Target, ribonuclease P protein component from a Gammaproteobacteria bacterium: MKIPALVGKKDFDNVFKNSDTSFSSGPFVVILKKNEISSARTGIIIQKKFVKLAVNRNYIKRKFREIIMRSKLNSYDAILMVKNKIEEFDKLKIKKNFIDLESKIEKI

Starting design, a 72-residue minibinder: QNYDDFFDLSEEDQLEIFESTLEHAEKNGVSPIQFKILEVLFSVLKDAGVSDLSDVEALYEEIKAEYEAQQQ

Predicted complex (target, then binder):
Amino acid sequence: MKIPALVGKKDFDNVFKNSDTSFSSGPFVVILKKNEISSARTGIIIQKKFVKLAVNRNYIKRKFREIIMRSKLNSYDAILMVKNKIEEFDKLKIKKNFIDLESKIEKI
Amino acid sequence: QNYDDFFDLSEEDQLEIFESTLEHAEKNGVSPIQFKILEVLFSVLKDAGVSDLSDVEALYEEIKAEYEAQQQ
Repeated sequence: MKIPALVGKKDFDNVFKNSDTSFSSGPFVVILKKNEISSARTGIIIQKKFVKLAVNRNYIKRKFREIIMRSKLNSYDAILMVKNKIEEFDKLKIKKNFIDLESKIEKI
Repeated sequence: QNYDDFFDLSEEDQLEIFESTLEHAEKNGVSPIQFKILEVLFSVLKDAGVSDLSDVEALYEEIKAEYEAQQQ
């Protein structure tokens, strides 16, 4: 498996302005933009007010990188955003959200 | 430099991205996902207390008001 590269400043900017594909599962939104390199790049934006504990934010980041690493999106910049507060951080529920996101990624 | 987390960018870079996204929305209109992105970016910058945010806050509020009116 190929480890995804990381987005930079201009990549965040480009995805936010020019994304043509997004989808969600629960509090998670994935935003995609085709890039000009032969590698996936990943980025995240998770506000502390939505996910208070750093260990939980890191868990989300790891799960997101795993589904992108398993994917066929080897020419996409992919950003995960949390859009509302996660009141109860239940890893079983979070895993179900990521299974759903992975299914949607496969349809791209 | 490359970052896996938007919060690893400097506040100046975060503000520049917000400004660029706002200008794009002003010129081209805003989709539901683009408005959600703007909303998140504004919240991040507001919570951080970025002083230069006031320069563009009026434009953000105008775009927000227009978008919300269309949702009714």

The site combines a target strand carrying Ile44 and Ile45, a hydrophobic patch around Phe12, Phe16, Ile31 and Met81, and a rim rich in lysines. The binder's N-terminal loop makes backbone hydrogen bonds with target Val7 and Ile44. Its first helix lies along target Lys9 to Lys17, and its second crosses the patch toward Gln47 and Lys49.

Every structure and outcome here is a prediction, with no binding measurements behind it. Each step modifies the parent, the best design so far, and is compared with it. Substitutions always refer to binder residues.

Step 1 combines Asp5→Pro, in the loop against target Ile44, with Ile37→Pro, in the second helix against target Phe16 and Ile31. The pair is predicted to impair binding severely, and no reliable bound structure emerges. Proline lacks a backbone NH and may disrupt the helix, though the loop change could also contribute.

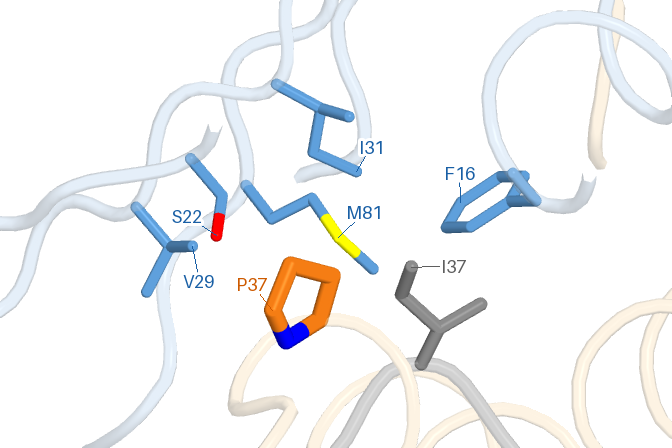
Ile37→Pro near target Phe16, Ile31 and Met81, with the old side chain gray, the new one orange and target residues blue. In every panel, a dashed line is a polar contact in that particular model; the text follows the consensus of the predictions, so the two can differ.

Step 2 makes Phe7→Lys at a loop position that rests on target Gln47. The variant ranks far lower and cannot be placed with confidence. A positive charge probably suits this lysine-rich surface poorly.

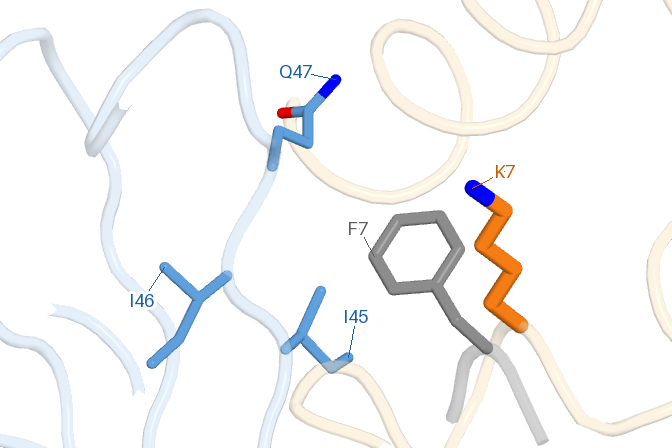
Phe7→Lys beside target Ile45, Ile46 and Gln47.

Step 3 pairs Ser20→Glu with Ile37→Met. The first-helix serine hydrogen-bonds to target Asp13 and Lys17, while the isoleucine sits on the patch. A large predicted loss follows, with the binding mode uncertain. Glutamate may repel target Asp13, or flexible methionine may fit the patch less well.

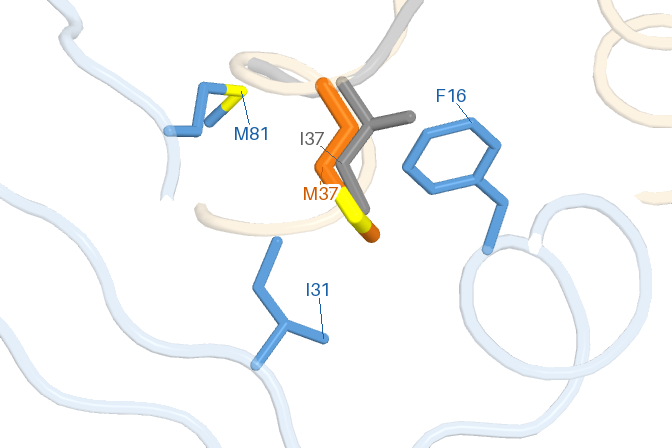
Ile37→Met with target Phe16, Ile31 and Met81.

Step 4 tries Ile37→Glu at the patch together with Ser43→Arg, replacing a second-helix serine bonded to target Gln47 and Lys49. This ranks far lower, without a dependable model of the complex. Burying a carboxylate and putting arginine beside a lysine are both plausible costs.

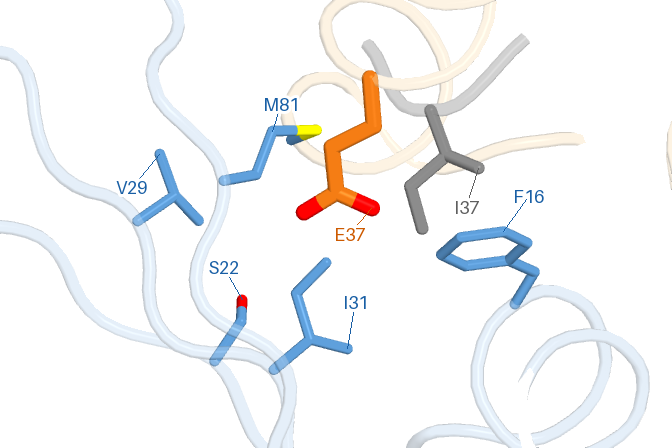
Ile37→Glu, overlaid on the parent's pose, near target Phe16, Ile31 and Met81.

Step 5 introduces Asp4→Glu and Val44→Ile. The loop aspartate touches target Leu6, pairs its backbone with target Ile44 and forms a salt bridge to Lys61; the second-helix valine touches target Gln47. The pair is predicted to improve binding and becomes the parent. Glu4 keeps the backbone bond, hydrogen-bonds to target Thr42 and now bridges to Arg65, while binder Ile44 stays against Gln47. Glutamate's longer reach may help, but the two effects are not separated.

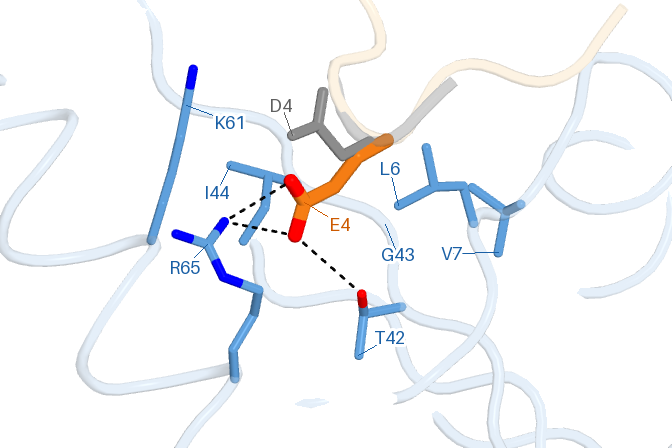
Asp4→Glu among target Thr42, Ile44, Lys61 and Arg65.

Step 6 combines Ser20→Asn, at the serine bonded to target Asp13 and Lys17, with Leu41→Ile, in the second helix against target Phe16. The result is a predicted loss. Ile41 still meets Phe16, but Asn20 bonds only to Asp13. The missing bond to Lys17 or the altered branching at 41 could be responsible.

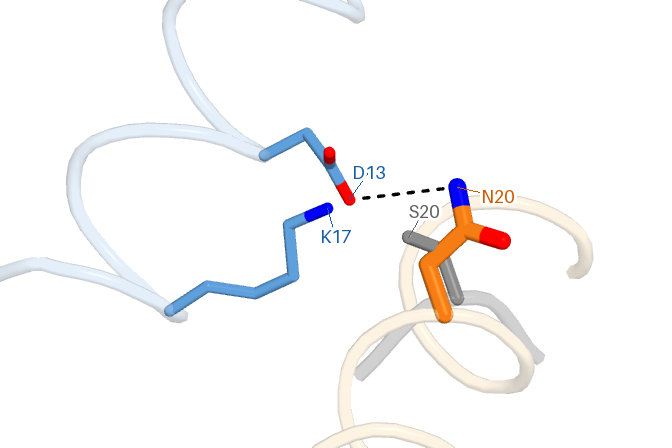
Ser20→Asn beside target Asp13 and Lys17.

Step 7 makes Ile17→His and Ile37→Tyr. The first-helix isoleucine contacts target Lys9, Asp13 and Phe16; the other now covers target Phe16, Ile31 and Met81. The variant ranks far lower. His17 hydrogen-bonds to target Asp13 but leaves Lys9 and Phe16, and Tyr37 extends to Ile45. Lost hydrophobic cover or crowding may outweigh the added contacts.

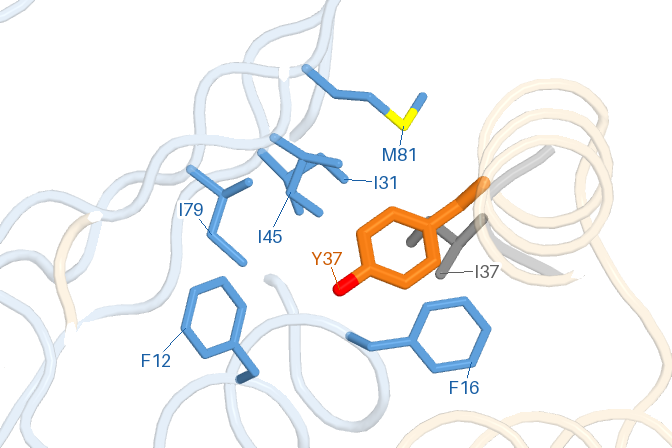
Ile37→Tyr among target Phe16, Ile31, Ile45 and Met81.

Step 8 shortens two side chains, with Ile37→Val on the patch and Ser43→Ala beside target Gln47 and Lys49. Together they are predicted to impair binding greatly. Val37 keeps only target Phe16, and Ala43, lacking a hydroxyl, loses both hydrogen bonds. Either loss could matter.

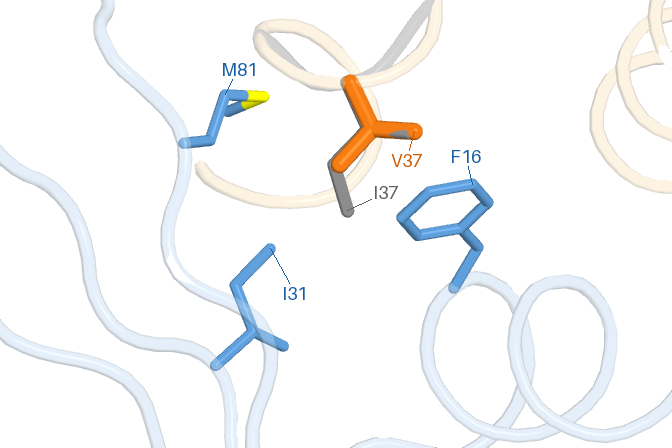
Ile37→Val facing target Phe16, Ile31 and Met81.

Step 9 makes Glu16→Asp in the first helix, where glutamate forms a salt bridge with target Lys9. Predicted binding is essentially unchanged. The shorter acid keeps the bridge, which likely explains the tie, and the parent stays.

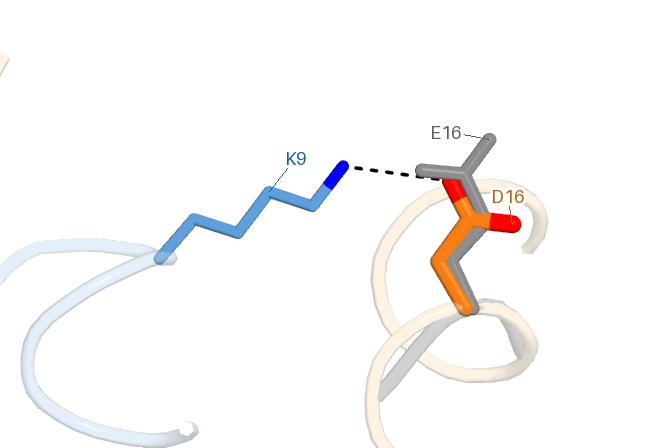
Glu16→Asp next to target Lys9.

Step 10 makes Glu4→Asn, replacing the residue that links to target Thr42, Ile44 and Arg65. It ranks lower. Asn4 retains only a contact with target Leu6, suggesting that a short, neutral side chain anchors the loop less well.

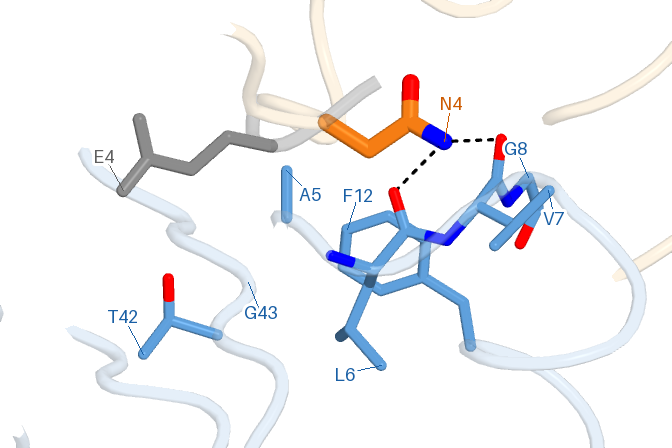
Glu4→Asn near target Leu6, Gly8 and Thr42.

Step 11 tries Glu16→Trp at the salt bridge to target Lys9. This brings a predicted gain and is carried forward. Trp16 lies against target Lys9 and Asp13, and the loop adjusts, with binder Tyr3 bonding to the backbone of target Leu6 instead of Val7. A broad ring against the lysine chain apparently offers more than either acid does.

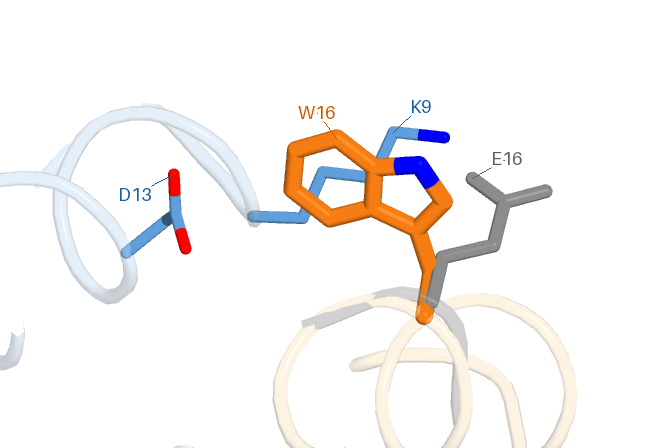
Glu16→Trp with target Lys9 and Asp13.

Step 12 pairs Phe7→Leu, at the contact with target Gln47, with Lys36→Glu, in the second helix against target Lys83. The variant ranks about level with the parent and is not kept. Glu36 forms a salt bridge to Lys83, while Leu7 only grazes target Ile46 and Gln47. The effects may cancel, or both may be small.

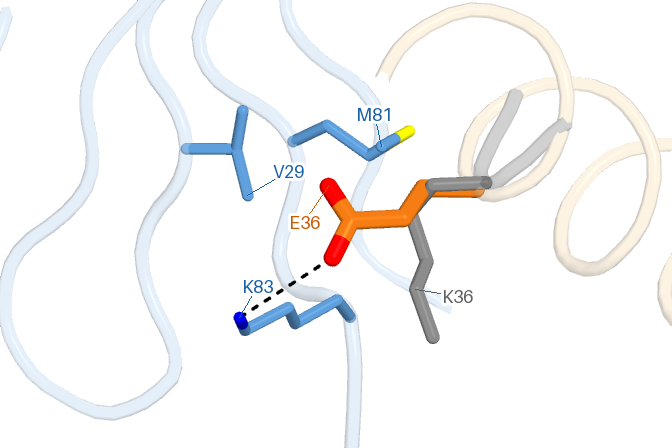
Lys36→Glu near target Val29, Met81 and Lys83.

Step 13 again puts Lys36→Glu beside target Lys83, now with Thr21→Val, where the first-helix threonine skims target Asp13, Phe16 and Lys17. This ranks higher and becomes the parent. The salt bridge forms again, and Val21 settles against target Phe16 and Lys17. A methyl in place of a hydroxyl plausibly suits the patch's edge, although neither substitution is tested alone.

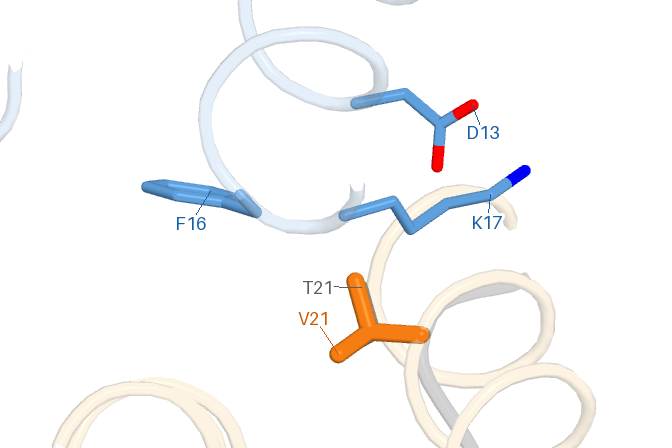
Thr21→Val beside target Asp13, Phe16 and Lys17.

Step 14 makes Val40→Gln, in the second helix over target Met81. There is no clear predicted change, so the parent remains. Gln40 adds hydrogen bonds to target Gln47 and the Val82 backbone, but binder Glu36 loses its salt bridge, perhaps offsetting them.

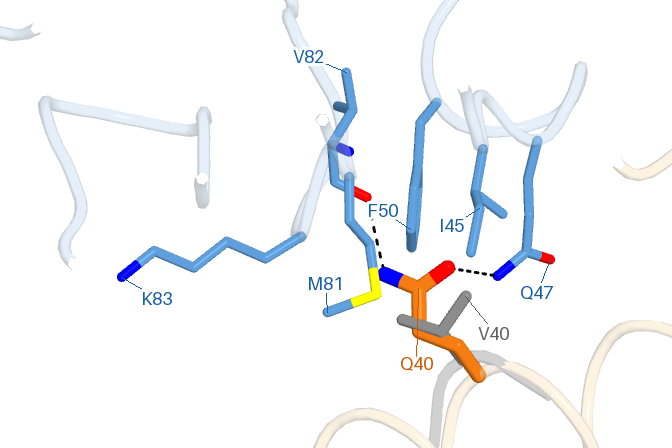
Val40→Gln among target Gln47, Met81, Val82 and Lys83.

Step 15 makes Leu41→Glu, replacing a side chain that leans on target Phe16. The predicted loss is large. The binder shifts, Glu41 finds no stable partner, and binder Glu4 loses its bond to target Thr42. A charge is probably hard to accommodate at this hydrophobic spot.

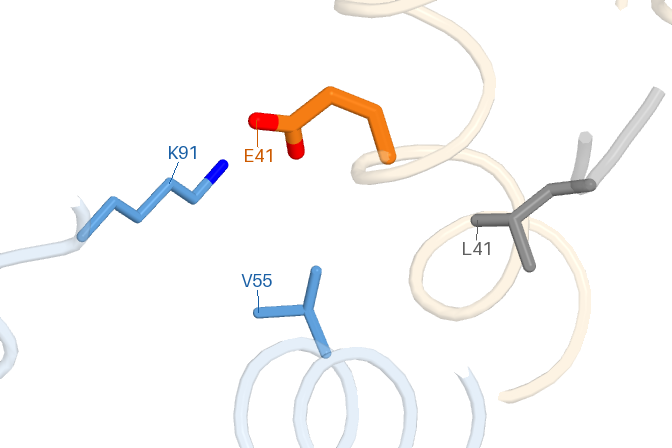
Leu41→Glu, with the old binder overlaid on the new pose, and target Val55 and Lys91.

Step 16 combines Glu4→Ile, at the link to target Thr42 and Arg65, with Val21→Lys, against target Phe16 and Lys17. It ranks far lower. Ile4 keeps the backbone bond and gains nonpolar contacts but loses both polar side-chain links, while Lys21 hardly reaches the target. Those lost links and repulsion from target Lys17 may both contribute.

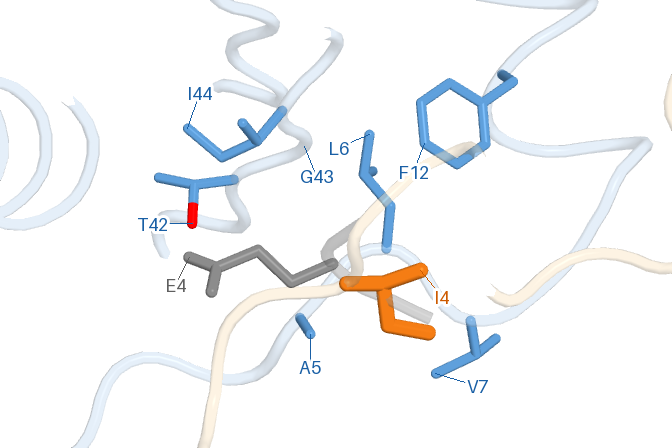
Glu4→Ile among target Val7, Phe12, Thr42 and Ile44.

Step 17 makes Leu9→Tyr, in the loop against target Gly8, Lys9 and Phe12, and Leu41→Tyr, against target Phe16. The pair is predicted to impair binding sharply. Both tyrosines keep those contacts, but binder Gln34 and Ser43 lose hydrogen bonds to target Lys17 and Lys49, respectively. The larger rings may disturb how the second helix sits.

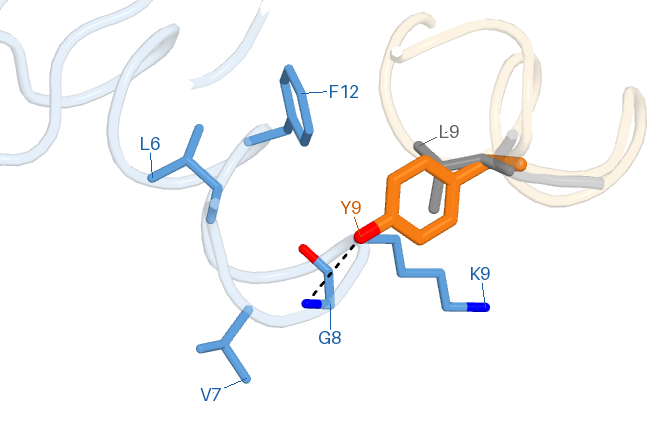
Leu9→Tyr near target Gly8, Lys9 and Phe12.

The best design is the one from step 13, carrying Asp4→Glu, Glu16→Trp, Thr21→Val, Lys36→Glu and Val44→Ile. It ranks far higher than the start, and its interface is predicted with confidence.

Final design: QNYEDFFDLSEEDQLWIFESVLEHAEKNGVSPIQFEILEVLFSILKDAGVSDLSDVEALYEEIKAEYEAQQQ

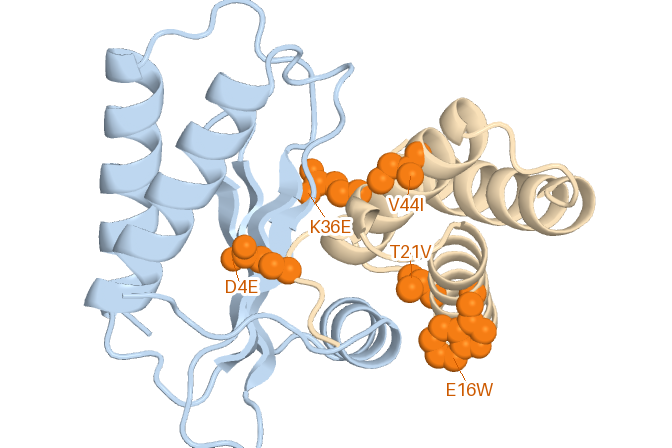
The final complex, with the target pale blue, the binder pale orange and side chains that differ from the start as orange spheres.

The predictions favor a binder that pairs its loop backbone with target Ile44, through positions 4 and 6, and covers the patch around target Phe16 with aliphatic side chains: Ile17, Val21, Ile37 and Leu41. Every variant altering Ile37 ranks far lower, though each also carries a second substitution. At the rim, they favor Glu4 toward target Arg65, Trp16 over target Lys9 and, less certainly, Glu36 toward target Lys83. Small hydrogen-bonding serines at 20 and 43 appear worth keeping, as does Phe7, while position 40 accepts valine or glutamine.

They disfavor charge on the hydrophobic patch, new positive residues near the target's lysines and loss of the acid at position 4. Proline in the second helix and tyrosine in place of the aliphatic contacts also look risky, on the evidence of paired substitutions.